The target is a MoaD/ThiS family protein from the TACK group.

Target sequence: MRVKFLGHLKNVFDDGLMFLSGVGGKRLRDVLLMVYDLLGGASNEVFDGSPEKIRPSILLLVNDVSYDILGLDYIVNEDDELVFIPAVHGG

Starting binder sequence: PPEPFSKEEIERTPVYSGEDAYEALSELMRLAYRYEGETLSDEKIREIYSDPELLARARRIMLKFLRENFNISEDIAYYILYTMEEVRRELQ

Predicted complex (target, then binder):
Amino acid sequence: MRVKFLGHLKNVFDDGLMFLSGVGGKRLRDVLLMVYDLLGGASNEVFDGSPEKIRPSILLLVNDVSYDILGLDYIVNEDDELVFIPAVHGG
Amino acid sequence: PPEPFSKEEIERTPVYSGEDAYEALSELMRLAYRYEGETLSDEKIREIYSDPELLARARRIMLKFLRENFNISEDIAYYILYTMEEVRRELQ
């Protein structure tokens, strides 16, 4: 599974590109926990204190569909793609 | 447009380059058009940015996409498009 971090989020992990293996058949909430753990100290750049709470200024899509539509119980495929898009700039 | 995010959320967001904003807005545009059944090329995206009528249509398509695919209000969707557009223009 490919995970992309766009915009300023490119700085949170390996030029904005993360790969997950062995995730097919897991719930999206469990995949997001894996992402949260891999980000470590940078996790608060994407999440709001919990792997189930994405910051309100950040959009998440799974294969071009918003996670808001799919829900956290959506079962991912190994070839699914996650994209995190920042929707606000700082000042 | 009115400020829909908390002061803390804005202050904790890093200031980022106009190039990063252009990439994010362009990807959002590609997604919104694909939701309508159209695949945009990089050349077409540049054309849209340079033509006020095409850009106005693109904003309506992107607004529809945001409202229909994310659990956000119309005011937040307008704010997202407005702020990304302001940063994009700083590149030009």

All structures and binding outcomes here are computed predictions, not experimental measurements.

## Step 1: positions 13 and 70

The starting binder, the first template, receives T to L at position 13 and F to P at position 70. T13 touches target H8 and V88 through G90 and hydrogen-bonds to R55, while F70 rests on target L59, L61 and S66.

Predicted binding is weaker, and the template stays. The variant cannot be placed reliably on the target, so its contacts are unknown. Losing a hydroxyl, losing an aromatic ring or constraining a loop with proline could each contribute.

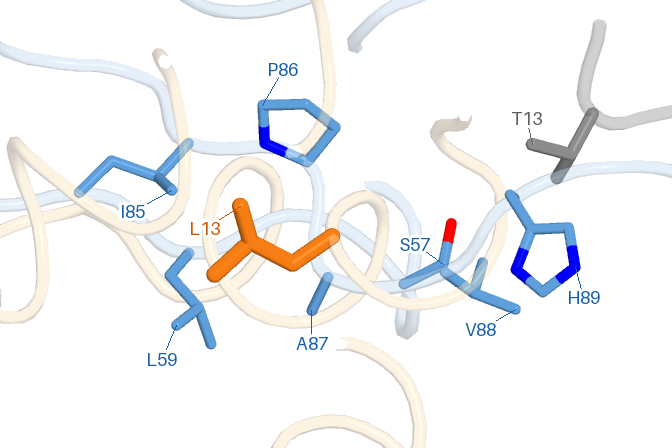
T to L at position 13, overlaid on the template's pose, with the old side chain gray, the new one orange and target residues including S57, V88 and H89 blue. Only one of the repeated predictions is pictured each time, with dashes for its possible hydrogen bonds; the text follows the consensus of the predictions, so the two can differ.

## Step 2: positions 27 and 79

The mutations are E to Y at position 27, in helix 2, and Y to Q at position 79, in helix 5. E27 touches only target L6, and Y79 lies against target V88.

Predicted affinity increases greatly, and this variant becomes the template. Y27 covers target L6, L61, V83 and I85 and hydrogen-bonds to D64, while Q79 keeps the V88 contact. Binder L28 and I76 now reach target L59 and P56, respectively. Tyrosine plausibly suits this hydrophobic patch with an acidic edge better than glutamate does, though the two mutations are not tested separately.

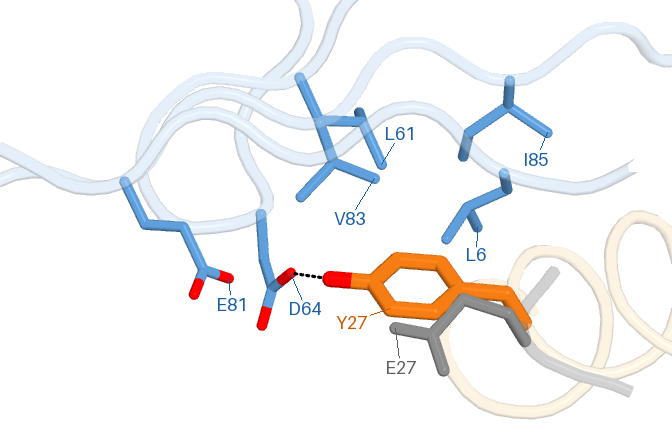
E to Y at position 27, with target L6, L61, D64, V83 and I85.

## Step 3: positions 23 and 68

This step pairs E to D at position 23 with E to L at position 68. E23 forms a salt bridge with target K10 and a hydrogen bond to the G7 backbone. E68 only grazes target I69.

Computed binding holds about level, so neither mutation is kept. D23 retains the salt bridge without the hydrogen bond, and L68 remains marginal. Charge may matter more than length at position 23.

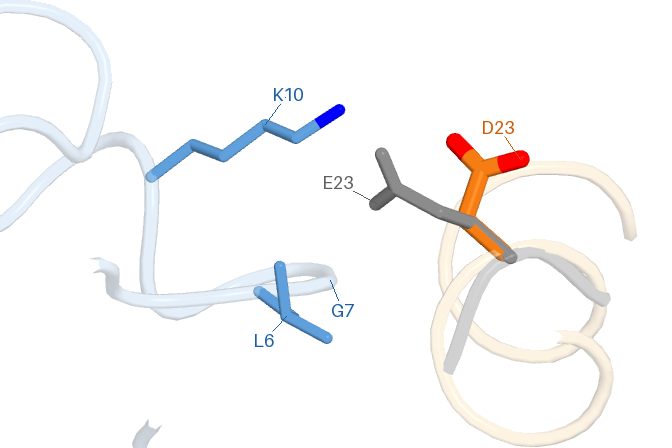
E to D at position 23, with target L6, G7 and K10.

## Step 4: position 65

The single mutation is F to Y at position 65, in helix 4. F65 has no lasting contact with the target.

The mutation is predicted to boost binding and joins the template. Y65 lightly brushes target L61 and D64. Its hydroxyl may suit the polar surroundings of D64, but such faint contacts do not fully explain the gain.

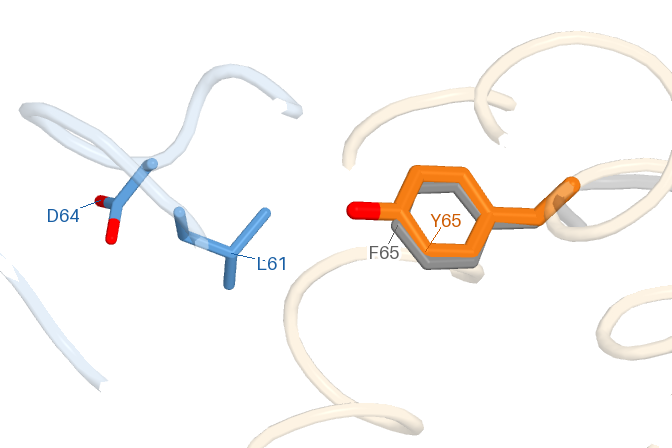
F to Y at position 65, with target L61 and D64.

## Step 5: positions 27 and 70

Y to E at position 27 comes with F to Y at position 70. Y27 spans target L6, L61, V83 and I85 and bonds to D64. F70 sits on target L59, L61 and S66.

Predicted binding is far weaker, and the template is retained. The binder adopts a different pose, in which neither new residue holds on to the target. Putting a charge in place of a ring on the hydrophobic patch is a likely cause, although Y70 may share responsibility.

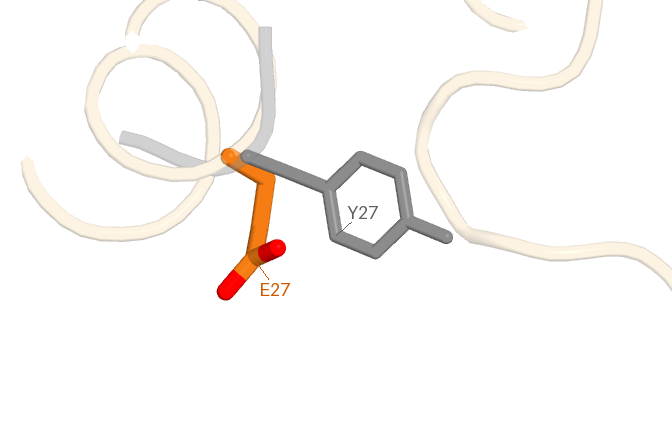
Y to E at position 27, with the old binder overlaid on the new pose and no target residue near enough to draw.

## Step 6: positions 13 and 16

One loop takes both T to I at position 13 and Y to L at position 16. T13 touches target H89 and G90. Y16 lies against target H8 and H89, hydrogen-bonds to the backbone of P86 and V88, and bonds to H89 through its own backbone.

Computed binding goes down, so the pair is dropped. I13 disengages, and L16 touches target H8 and G90 without hydrogen bonds. Binder E9 also loses its salt bridge to target R55. This loop probably needs polar groups to pair with the target's exposed backbone.

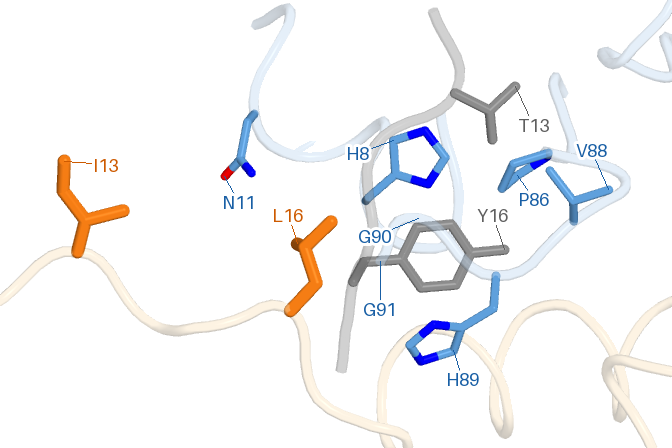
Y to L at position 16 and T to I at position 13, with target H8, P86, V88, H89 and G90.

## Step 7: positions 12 and 79

Next are R to A at position 12 and Q to Y at position 79. R12, in helix 1, makes a salt bridge with target D48 and a hydrogen bond to the N44 backbone. It also lies against target R55 despite their like charges, bonding to it through its own backbone. Q79 touches target V88.

Predicted affinity decreases sharply, leaving the template in place. A12 no longer engages the target, while Y79 still meets V88. Binder P14 and E23 lose their hydrogen bonds to the target backbone. Removal of the arginine network is a plausible cause, but the tyrosine may also carry a cost.

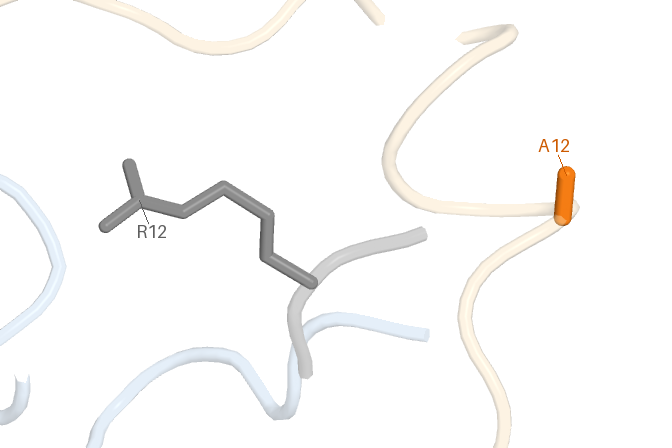
R to A at position 12, with the old binder overlaid on the new pose and no target residue within drawing range.

## Step 8: positions 12 and 76

This variant carries R to E at position 12 and I to Y at position 76. R12 engages target N44, D48 and R55, and I76, in helix 5, rests on target P56.

The pair is predicted to diminish binding and is set aside. E12 finds no stable partner, and Y76 trades the proline contact for a hydrogen bond to the target's S57 backbone. Binder E9 loses its bonds to target R55 and S57. As with alanine, the missing arginine may loosen this polar region, though the bulkier Y76 could also disturb it.

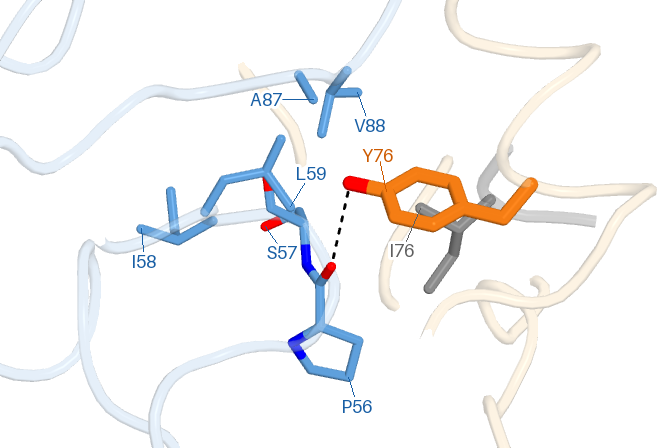
I to Y at position 76, with target P56, S57, I58 and L59.

## Step 9: positions 31 and 65

The mutations are L to F at position 31 and Y to G at position 65. L31, in helix 2, sits against target L61 and D64, which Y65 just reaches.

Predicted binding is weaker, and neither is carried forward. F31 keeps only the L61 contact, G65 has none, and binder R12 loses its salt bridge to target D48. Glycine may destabilize helix 4, and the rigid ring may fit less well than leucine.

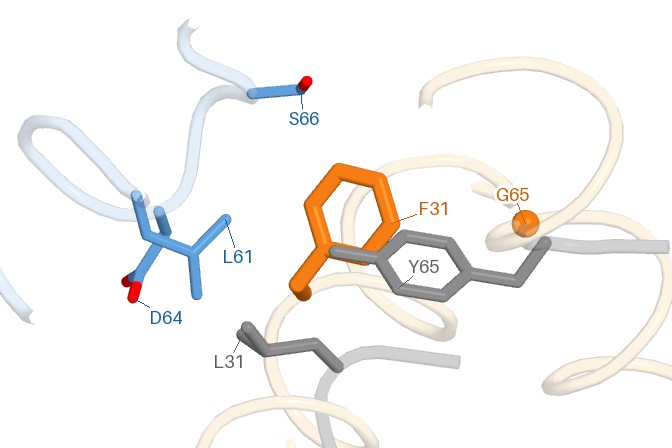
L to F at position 31 and Y to G at position 65, with target L61, D64 and S66.

## Step 10: positions 16 and 86

Y to Q at position 16 is combined with E to L at position 86. Y16 contacts target H8 and H89 and the backbone of P86 and V88. E86, in helix 5, has no regular partner on the target.

Computed binding goes up, and both mutations enter the template. Q16 lies against target H8 and hydrogen-bonds to the backbone of H8 and P86, while L86 leans on target H89. Glutamine preserves backbone bonding, as leucine at 16 could not, and L86 may take over covering H89. Their separate shares are unknown.

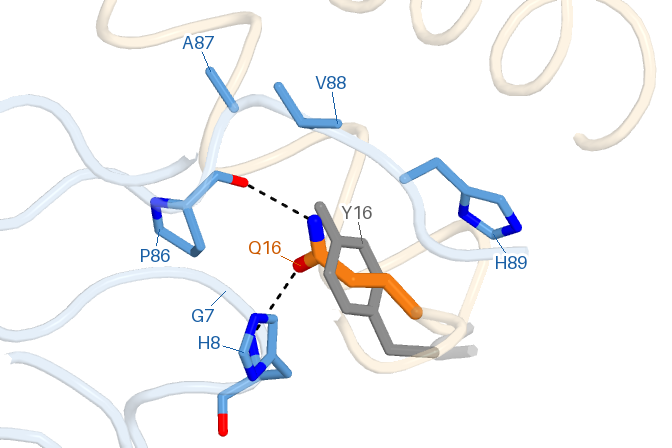
Y to Q at position 16, with target H8, P86, V88 and H89.

## Step 11: positions 70 and 71

Two loop neighbors change, F to Y at position 70 and N to D at position 71. F70 touches target L59, L61 and S66. N71 lies against target D68 and hydrogen-bonds to it through its own backbone.

Predicted affinity decreases, so the template stands. Both new residues keep the same partners, and the contacts alone do not explain the loss. D71 may repel target D68, or the Y70 hydroxyl may be poorly accommodated beside the leucines.

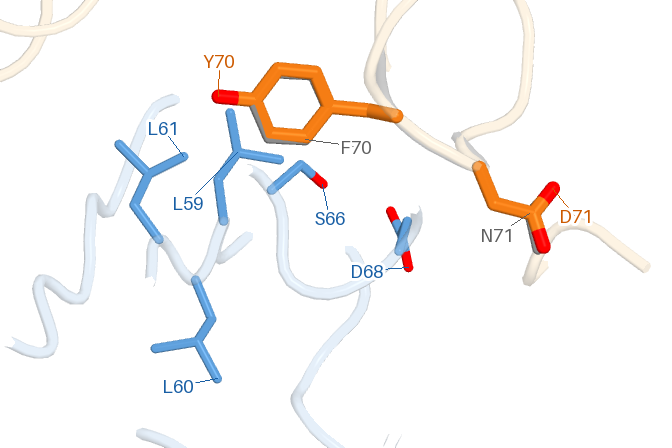
F to Y at position 70 and N to D at position 71, with target L59, L61, S66 and D68.

## Step 12: position 71

N to Y at position 71 is made alone, replacing the asparagine that meets target D68.

Predicted binding is essentially unchanged, and N71 stays. Y71 keeps both the contact and the hydrogen bond. That bond uses the binder's main chain, which probably explains why a large neutral side chain is tolerated.

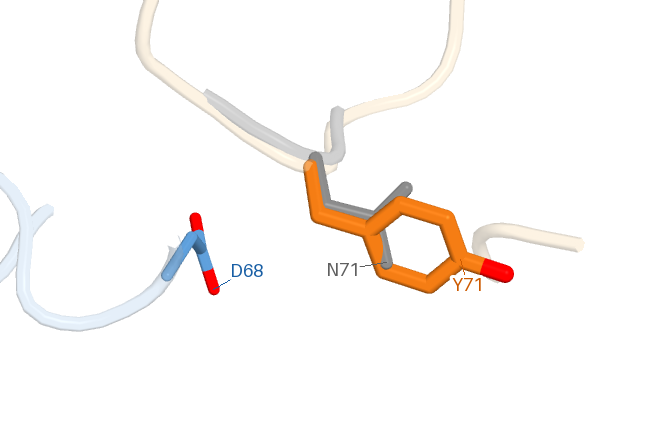
N to Y at position 71, with target D68.

## Step 13: positions 24 and 69

This step makes A to I at position 24 and N to L at position 69. A24, in helix 2, skims target I85 and P86. N69, in helix 4, touches target I69, and its backbone hydrogen-bonds to target S66.

Computed binding goes down steeply, and the variant is discarded. I24 presses against target I85, P86 and V88, whereas L69 loses the hydrogen bond and most of its contact. Contacts near the binder's N terminus also rearrange. The larger residue at 24 may wedge the surfaces apart, but its effect cannot be separated from that of L69.

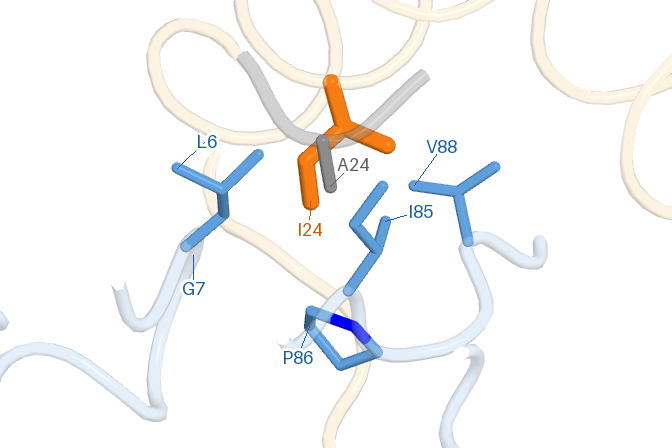
A to I at position 24, with target L6, G7, I85, P86 and V88.

## Step 14: position 80

The one mutation is I to Y at position 80, in helix 5. I80 rests on target A87.

It is predicted to diminish binding, so I80 remains. Y80 nevertheless touches target L59, P86 and A87 and hydrogen-bonds to the backbone of S57, I85 and A87. Meanwhile, binder E3 loses its salt bridge to target K53, and binder F5 leaves target V88. Making room for the ring may cost more than its new contacts return.

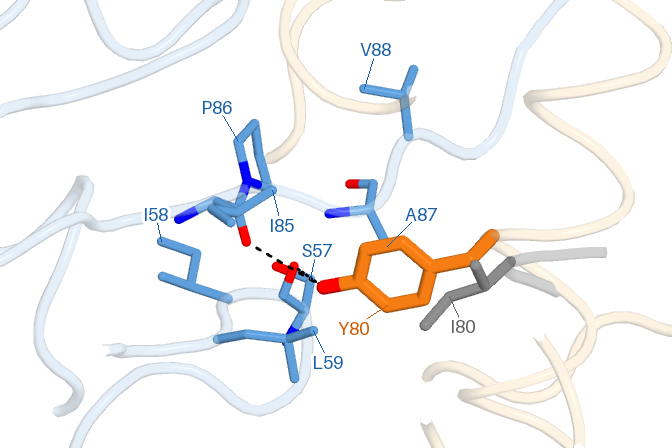
I to Y at position 80, with target S57, L59, I85, P86 and A87.

## Step 15: positions 14 and 20

P to H at position 14 accompanies D to E at position 20. P14 touches target H8 and shares a main-chain hydrogen bond with G90. D20, in helix 2, sits against target G7.

Predicted affinity hardly moves, and the template is kept. H14 only brushes target H89 and G90, while E20 reaches both G7 and H8. The loss and gain may offset each other, or both may be minor.

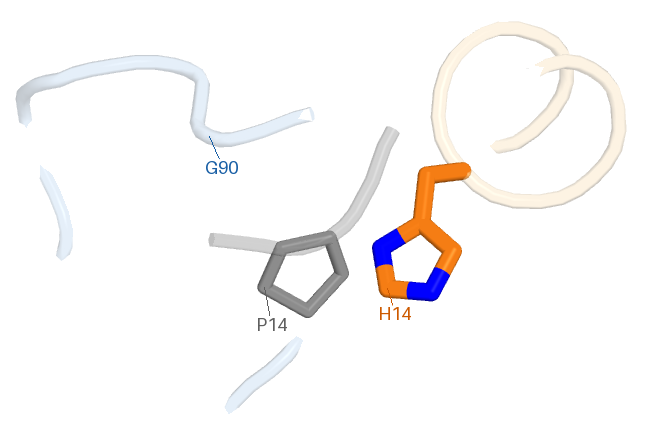
P to H at position 14, with target G90 and the old binder overlaid on the new pose.

## Step 16: position 83

Helix 5 receives T to L at position 83. T83 lies against target H89 and hydrogen-bonds to its backbone.

Computed binding stays about the same, and the mutation is not adopted. L83 keeps the contact without the bond, while binder T13 gains contacts with target H8 and R55. The T83 hydrogen bond appears dispensable, perhaps because other contacts adjust.

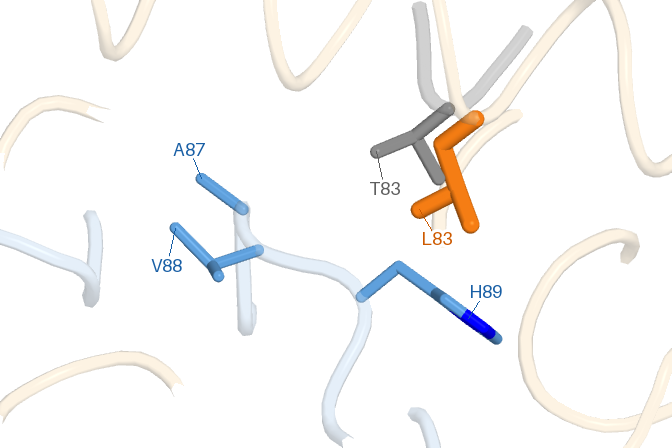
T to L at position 83, with target A87, V88 and H89.

## Step 17: positions 70 and 71

The mutations are F to Q at position 70 and N to I at position 71. F70 covers target L59, L61 and S66, and N71 bonds through its backbone to target D68.

Predicted binding is weaker, and the template is unchanged. Q70 scarcely reaches the ring's former partners, and I71 touches target D68 and I69 without the hydrogen bond. Binder Y27 and L31 both lose target L61, suggesting that F70 supports a wider hydrophobic cluster, although I71 may also shift the loop.

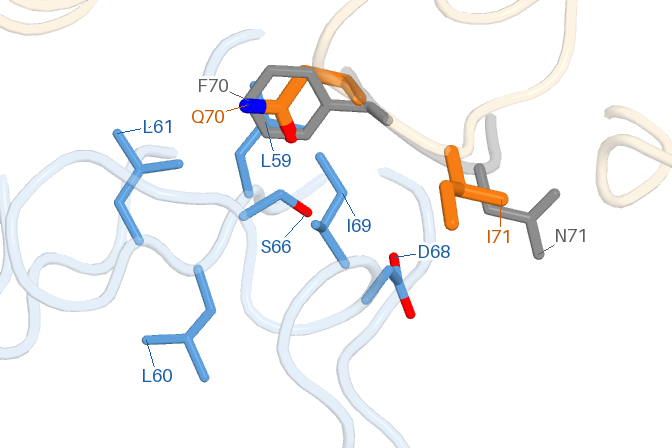
F to Q at position 70 and N to I at position 71, with target L59, L61, S66, D68 and I69.

## The overall best design

The template from step 10 ranks highest, with a confidently modelled interface and much stronger predicted binding than the start. It differs from the start by Q16, Y27, Y65, Q79 and L86.

Final binder sequence: PPEPFSKEEIERTPVQSGEDAYEALSYLMRLAYRYEGETLSDEKIREIYSDPELLARARRIMLKYLRENFNISEDIAYQILYTMELVRRELQ

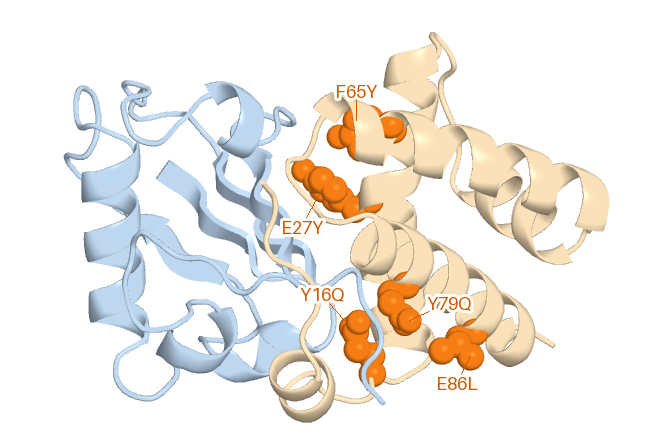
The whole final complex, with the target pale blue, the binder pale orange and side chains that differ from the start as orange spheres.

## What this target wants

The predictions favor covering the target's hydrophobic patch of L6, L59, L61, V83 and I85 with binder Y27, L28, L31 and F70. Tyrosine suits the edge near target D64, both at position 27 and at 65, where its benefit is isolated. Most other preferences are inferred from paired mutations.

Around that patch, the favored binder matches charges, placing R12 by target D48, E9 by target R55, an acid at 23 by target K10 and R34 by target D64. Along the target's C-terminal tail, it offers a hydrogen-bonding glutamine at 16, along with Q79, I80 and L86. Tyrosine at 71 and leucine at 83 are tolerated.

The predictions disfavor variants that replace R12 or F70, put an acid at 27 or 71, place aliphatic residues at 13 and 16, or put glycine at 65. They also disfavor those with added bulk at 24, 31, 76 or 80, even when the larger side chain touches more of the target.